Q: The target is a co-chaperone DjlA N-terminal domain-containing protein from Archangiaceae, with this sequence: MTPSAEDRFNTEIIKLLLQVAWSDRQLTHAEHLVIFGLGRSWNVPEADLQSLLGALKAGGPLPEPDLAILRTRPDDVLEAARALAVSDGSFADSEKALIDRIKGMLSIP

The starting binder is a nanobody: QVQLVESGGGLVQVGGSLRLSCVVSGSSFNDRTMGWYRQAPGKRREMVADIYSDGDTDYAGSVKGRFTISRDNAKKTSYLQMNNVKPEDTGVYYCRLGRFLPYWGQGTQVTVSS

In silico complex, binder last:
């Protein structure tokens, strides 16, 4: 099955969430599982999820999100970030900070 | 409190038309994706149409060319115009607000009869 444009958009969201959540502190194993679980529920192609997980396990750099794609629908990106914040209590208290950081990365006010 | 109120369901003849409406309250609307999904008996809920905040649309292949999703931001309302309906369009139609953190309506029954 060829990935749709929506599938590519959702893959880039997962890349962004991993980057943003990682930048302030090292994520726990449980926190990684939450982000990958969201990716599965959002139908991110399994090949993409396995590639990202492999990079994470290897300790190597995670691929950069394609911000140009994400900027086409910034409100959807912010909604995805809110979904992360409500999925796990460890992210809930940082929702505002997560949203503000993403706004900065996407260059929106 | 977010509420989605669907209306317009009912019985329609094969080849006929029906318009579904979904009125949203208790949430911002203009920056949200709206969608319509359906579930036939014994089947999984499937996407029918999405309309994004910028007005772009996306359709399931089975309804493309027959159904049209639209939105009226002033009325906080999403519409699904169903034309040339077929028996396989029978099911419960659900309105969806949001894409990644969705709210769902209660569903409205559409039954296509010959």
């Amino acid at each position: 099955m060829t990935p749709s444009a929506e599938d590519r958009f959702n893959t880039e969201i997962i890349k962004l969430l991993l980057q943003v959540a990682w930048s302030d502190r090292q994520l726990t194993h449980a926190e990684h599982l939450v982000i990958f679980g969201l990716g599965r529920s959002w139908n991110v192609p399994e090949a993409d999820l396995q590639s990202l997980l492999g990079a994470l396990k290897a300790g190597g750099p995670l691929p950069e999100p394609d911000l140009a794609i994400l900027r086409t629908r910034p409100d959807d990106v912010l909604e995805a970030a809110r979904a992360l914040a409500v999925s796990d209590g460890s992210f809930a208290d940082s929702e505002k900070a997560l949203i503000d950081r993403i706004k900065g990365m996407l260059s929106i006010p | 409190q977010v509420q989605l109120v669907e209306s317009g369901g009912g019985l329609v003849q094969v080849g006929g038309s029906l318009r579904l409406s979904c009125v949203v309250s208790g949430s911002s609307f203009n920056d949200r994706t709206m969608g319509w999904y359906r579930q036939a008996p014994g089947k999984r809920r499937e996407m029918v149409a999405d309309i994004y905040s910028d007005g772009d649309t996306d359709y399931a292949g089975s309804v493309k060319g027959r159904f049209t999703i639209s939105r009226d931001n002033a009325k906080k309302t999403s519409y699904l115009q169903m034309n040339n309906v077929k028996p396989e369009d029978t099911g419960v139609y659900y309105c969806r607000l949001g894409r990644f953190l969705p709210y769902w309506g209660q569903g409205t029954q559409v039954t296509v009869s010959s």

Where do they meet?

A: At a mostly helical site where the target's acidic E6, D75, D76 and E79 lie alongside N10, I13, W42, R73 and A80. All three of the nanobody's binding loops, the CDRs, reach it. Every structure and outcome here is a model's prediction, plausible but unconfirmed by measurement.

Residues are numbered sequentially along each chain, without an antibody numbering scheme. Each mutant is made from, and compared with, the best design so far, called the template.

Q: What does F100Y do in CDR3?

A: Predicted affinity increases, and this mutant becomes the template. The phenylalanine nestles among target F9, N10, I13, W42, D76, E79 and A80. Tyrosine keeps all of these but F9, retains a backbone hydrogen bond to E79, and adds a hydrogen bond to N10. Its hydroxyl probably suits this partly polar pocket, enough to offset a lost salt bridge between binder D56 and target R73.

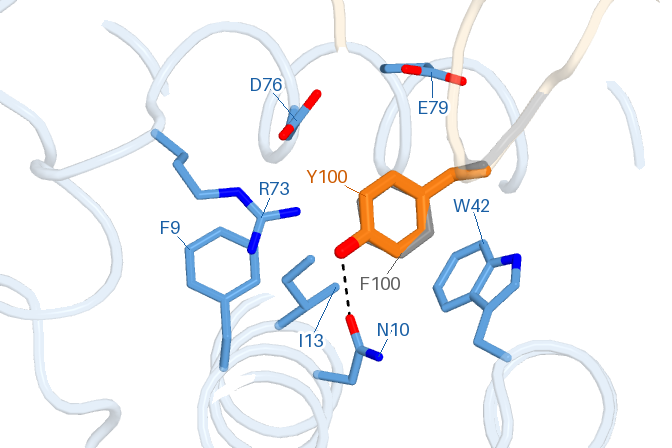
F100Y, with the old side chain in gray, the new one in orange, and target residues including N10, W42 and E79 in blue. Only one of the repeated predictions is pictured each time, with dashes for its possible hydrogen bonds; some don't hold up in repeat predictions, and the text doesn't count them.

Q: And S28T in CDR1?

A: This mutant is expected to be a stronger binder, so the template now carries S28T+F100Y. Neither serine nor threonine makes steady contact with the target. Nearby, binder F29 gains contact with target R82, binder R32 with target D75, and binder T33 adds a backbone hydrogen bond to target D76. The branched threonine may help indirectly by shaping the loop.

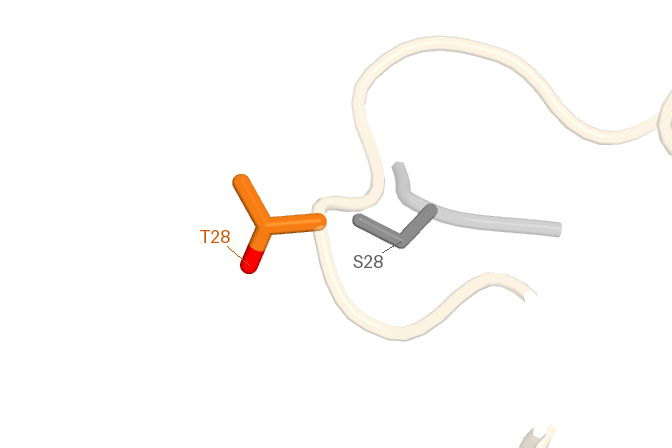
S28T, with no target residue near enough to be drawn.

Q: What about T28S+Y52K+Y100F+L101D?

A: Predicted affinity decreases sharply, and the model cannot place the binder reliably. Two swaps undo the earlier gains. The others put charges where binder Y52 rests against target E6 and R73, and where binder L101 lies on target E79, R82, A83 and V86. The blame cannot be assigned to any one of them.

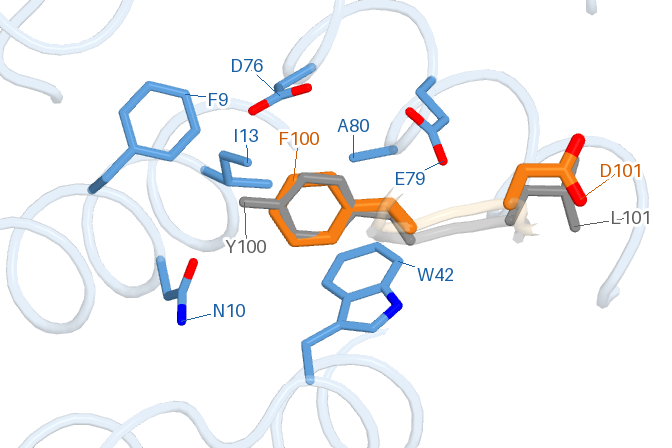
Y100F and L101D, with target residues including N10, W42 and E79.

Q: How does R32Y fare?

A: It is expected to be a weaker binder. In the template, this CDR1 arginine leans on target D75 and E79 and forms a salt bridge with E79. Tyrosine makes no lasting contact, which suggests that this acidic patch needs the positive charge.

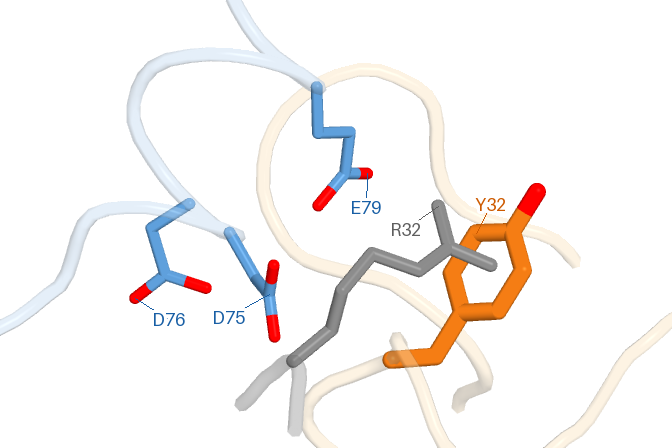
R32Y beside target D75, D76 and E79.

Q: What happens with Y100M?

A: A much weaker binder is expected. Methionine still reaches target W42, D76, E79 and A80, and touches I13, but loses both the hydrogen bond and the packing with N10. The binder also shifts on the target. A flexible chain probably fills this pocket less well than a flat ring.

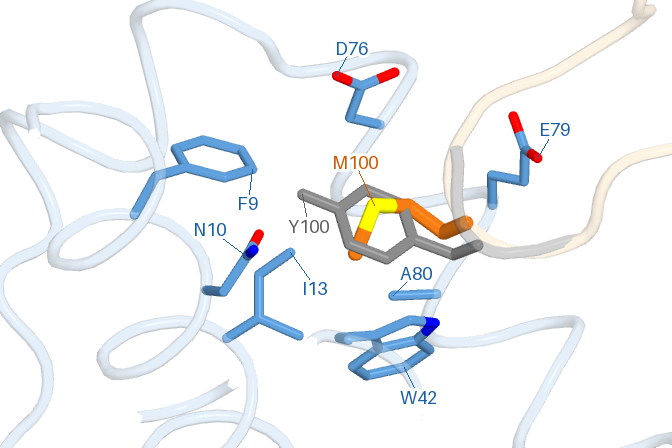
Y100M among target residues including N10, I13 and W42.

Q: And T33S, in CDR1?

A: Predicted affinity decreases. Threonine hydrogen-bonds to target R73 and D76, whereas serine only grazes D76. Both have a hydroxyl, so threonine's methyl group may be what holds it in position to bond.

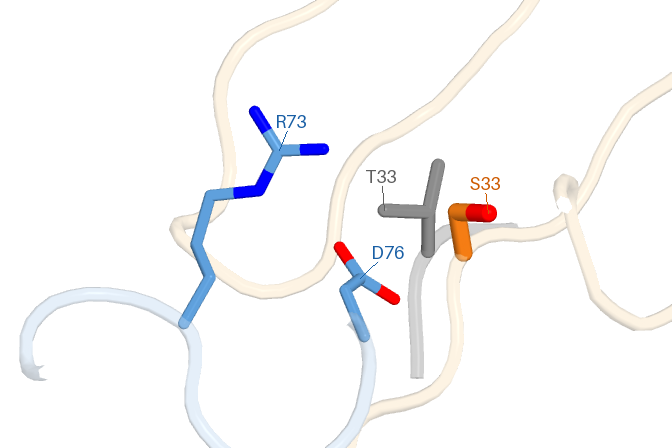
T33S next to target R73 and D76.

Q: What comes of F29D+S53D+D58G+Y100V?

A: The mutant is expected to be a far weaker binder, and no dependable complex emerges. It removes the binder's Y100 ring from the pocket and its F29 ring from target D75, L78 and R82. Binder S53 and D58 have little or no contact in the template, so the lost rings are plausible causes, though neither is isolated.

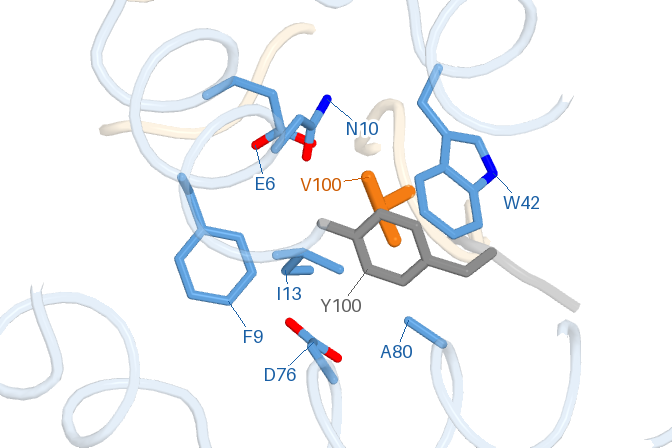
Y100V, with target residues including N10, W42 and D76.

Q: What does R99Q do in CDR3?

A: Predicted affinity decreases greatly. The arginine forms a salt bridge with target E6, lies against W42 and hydrogen-bonds to that residue's backbone. With glutamine, the binder's position is too uncertain to describe. A shorter, neutral side chain presumably cannot replace that charge pairing and reach.

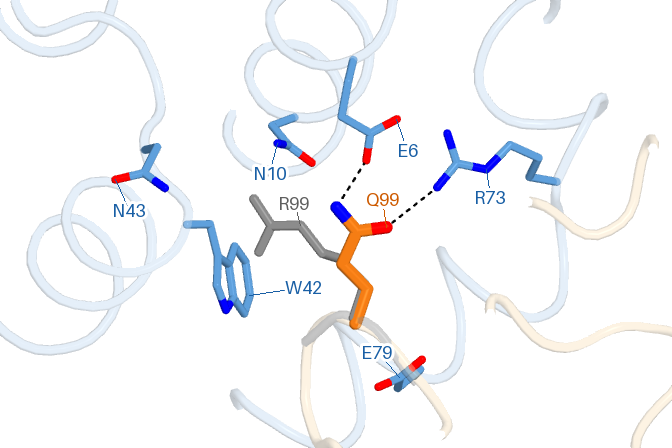
R99Q, with target residues including E6, W42 and N43.

Q: How about Y100R?

A: This is expected to be a much weaker binder, with no trustworthy placement. Although target D76 and E79 border the pocket, their charge apparently does not make arginine a substitute for a ring that fits against N10, W42 and A80.

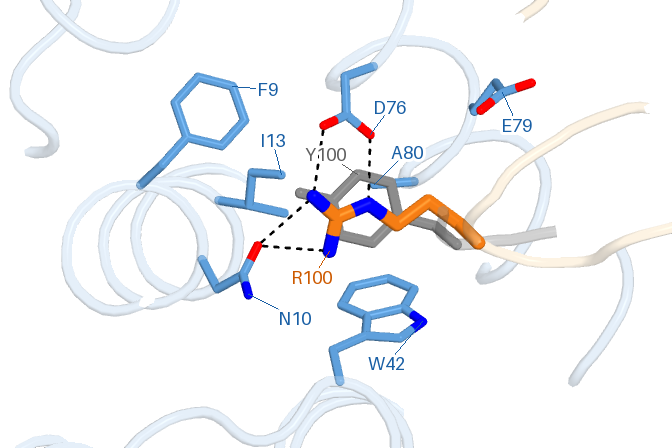
Y100R among target residues including W42, D76 and E79.

Q: And N30S+D31Y+Y100F+L101D?

A: There is a large decrease in predicted affinity, and the model settles on no clear arrangement. Binder N30 has no steady contact, and D31Y removes a negative charge near target D75. However, Y100F gives up the hydroxyl that can bond to target N10, and L101D replaces a hydrophobic contact with an acid beside target E79. Repulsion there is plausible, but the swaps cannot be separated.

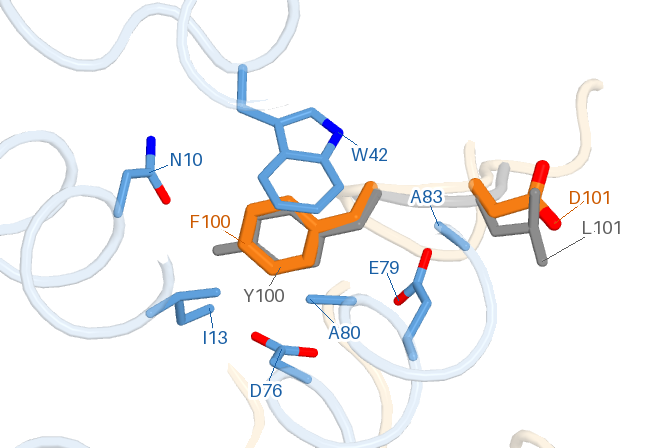
Y100F and L101D, with target residues including N10, E79 and A83.

Q: What is the effect of G98P?

A: Predicted affinity decreases steeply. This CDR3 glycine only brushes target E79, yet the proline mutant has no reliable bound structure. Proline restricts the backbone and lacks an amide hydrogen, so it may distort the adjoining stretch, where binder residues 99 to 101 make backbone hydrogen bonds to target E79.

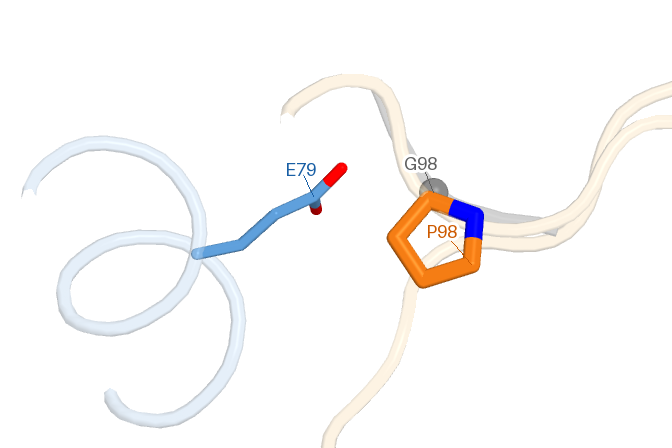
G98P laid onto the template's pose, beside target E79.

Q: What about Y100I?

A: A far weaker binder is expected, and its placement is unresolved. Isoleucine is hydrophobic, but it has neither tyrosine's flat face nor a group to bond with target N10. Hydrophobicity alone seems insufficient here.

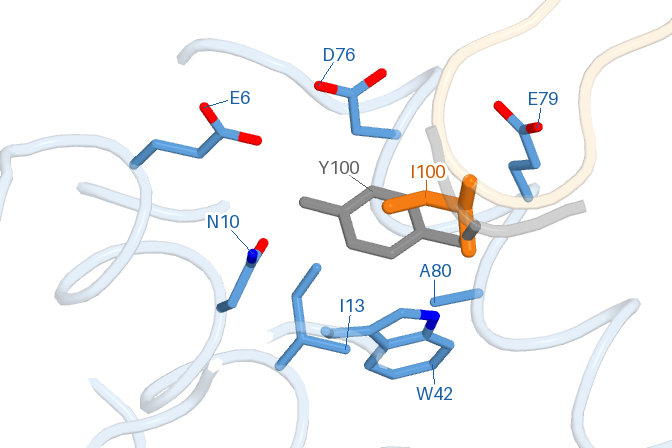
Y100I among target residues including N10, I13 and W42.

Q: How does D54E, in CDR2, turn out?

A: Predicted affinity decreases by a wide margin. Aspartate has no steady contact, while the longer glutamate reaches target R73 without forming a salt bridge. Binder F29 loses its packing against target R82, as does binder R32 against target D75 and E79. These changes do not clearly explain so large a drop.

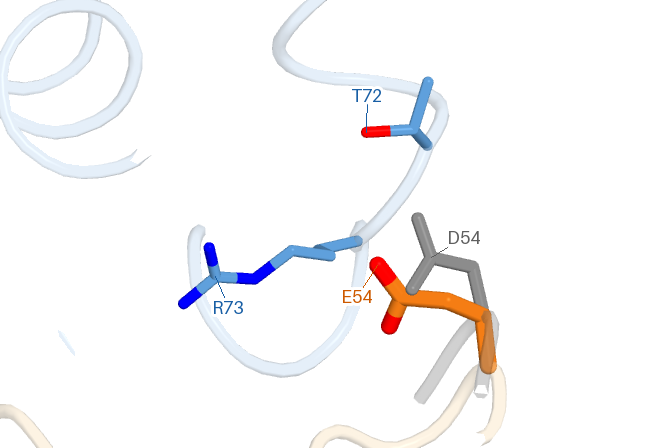
D54E near target T72 and R73.

Q: And D54N+Y100F+L101E+P102E?

A: It is expected to be a much weaker binder. Binder F100 stays in the pocket without the hydrogen bond to target N10, and binder E101 loses leucine's contacts with target A83 and V86. Binder N54 and E102 make little or no contact. Adding two acids near target E79 probably hurts, though no single swap can be held responsible.

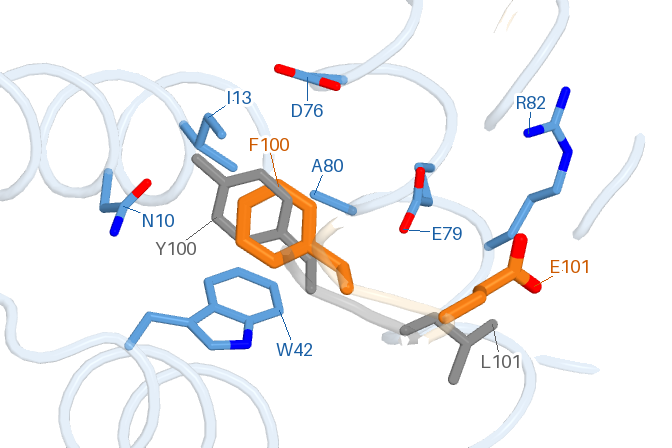
Y100F and L101E, with target residues including N10, E79 and R82.

Q: What does Y52D do?

A: Predicted affinity decreases heavily, and no convincing complex is modelled. The CDR2 tyrosine lies against target E6 and R73. Aspartate takes away that broad surface and may be repelled by E6, even with the positive R73 nearby.

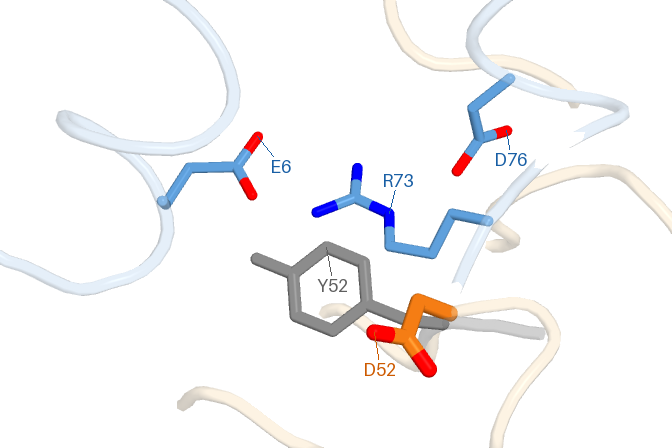
Y52D laid onto the template's pose, with target E6, R73 and D76.

Q: What happens with Y100H?

A: The mutant is expected to be a far weaker binder. Histidine keeps a hydrogen bond to target N10 and most pocket contacts, but no longer packs against N10, and some CDR1 packing is lost. The hydrogen bond alone therefore seems insufficient, and the larger ring probably matters too.

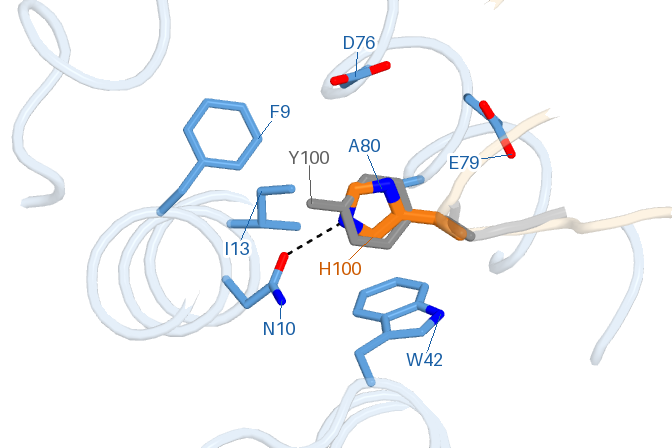
Y100H among target residues including N10, W42 and A80.

Q: And R32H?

A: Predicted affinity decreases. Histidine only skims target E79, giving up arginine's salt bridge there and its contact with D75. As with tyrosine at this position, a ring with little or no charge seems a poor replacement for a long, positive side chain.

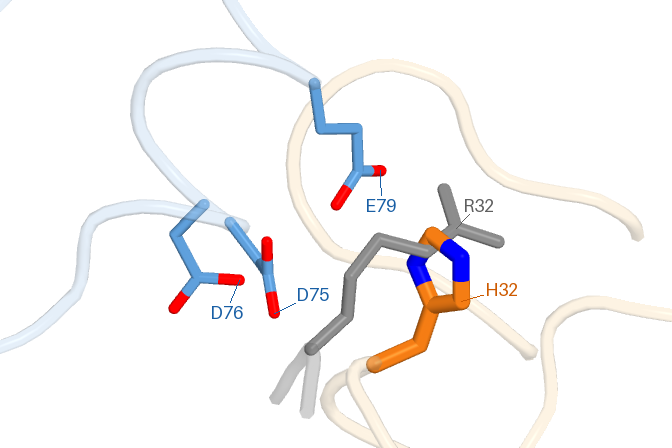
R32H beside target D75, D76 and E79.

Q: What comes of D31T+T33R+M34I+D54N?

A: This mutant is expected to be a stronger binder and becomes the template. Binder T31 rests against target D75, where aspartate puts like charges together. Binder R33 trades threonine's hydrogen bonds for salt bridges with target E6 and D76, despite lying near target R73. Binder I34 has no steady contact, and binder N54 just grazes target T72. The binder's Y52 and S53 also gain hydrogen bonds to target R73 and D75, respectively.

Better charge matching is a likely reason, but no swap can be credited alone. Binder F29 and R32 lose the same packing as in several mutants predicted to be weaker, so those contacts appear dispensable.

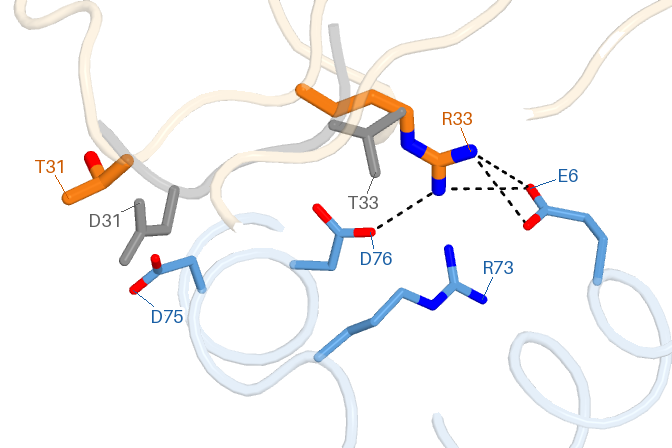
T33R and D31T, with target E6, R73, D75 and D76.

Q: Which design is best overall?

A: The one carrying S28T+D31T+T33R+M34I+D54N+F100Y: QVQLVESGGGLVQVGGSLRLSCVVSGSTFNTRRIGWYRQAPGKRREMVADIYSNGDTDYAGSVKGRFTISRDNAKKTSYLQMNNVKPEDTGVYYCRLGRYLPYWGQGTQVTVSS

It is expected to be a much stronger binder than the starting nanobody, although confidence in its modelled interface is only moderate.

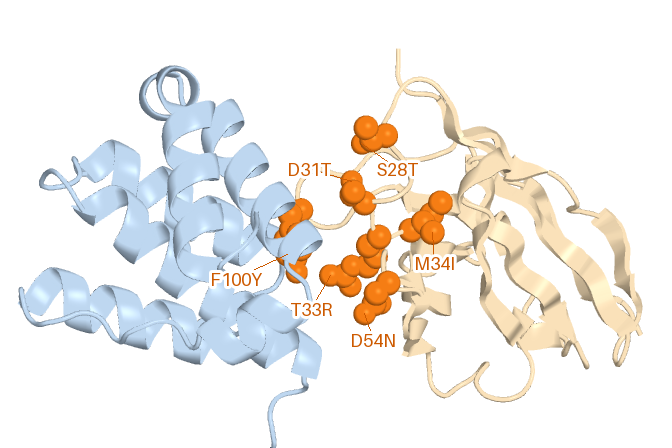
The whole final complex, with the target in pale blue, the binder in pale orange, and side chains that differ from the start as orange spheres.

Q: So what does this target want from a binder?

A: The predictions favor a CDR3 with R99, Y100 and L101, all making backbone hydrogen bonds to target E79. The arginine pairs with target E6, the tyrosine fills the pocket by target W42 and bonds to N10, and the leucine covers target A83 and V86. Phenylalanine is a step down from that tyrosine, and the other replacements tried alone fare far worse.

Around this core, they favor positive or neutral side chains facing the target's acids: binder R32 at target E79 and, as part of a combined change, binder R33 at target E6 and D76 and binder T31 at target D75. They also favor the binder's Y52 ring against target R73, and threonine at binder position 28, just outside the interface.

In the binder, they argue against proline at 98, glutamine at 99, serine at 33, aspartate at 52 and glutamate at 54. Acids at 101 also look best avoided, though that evidence comes only from mutants with several swaps.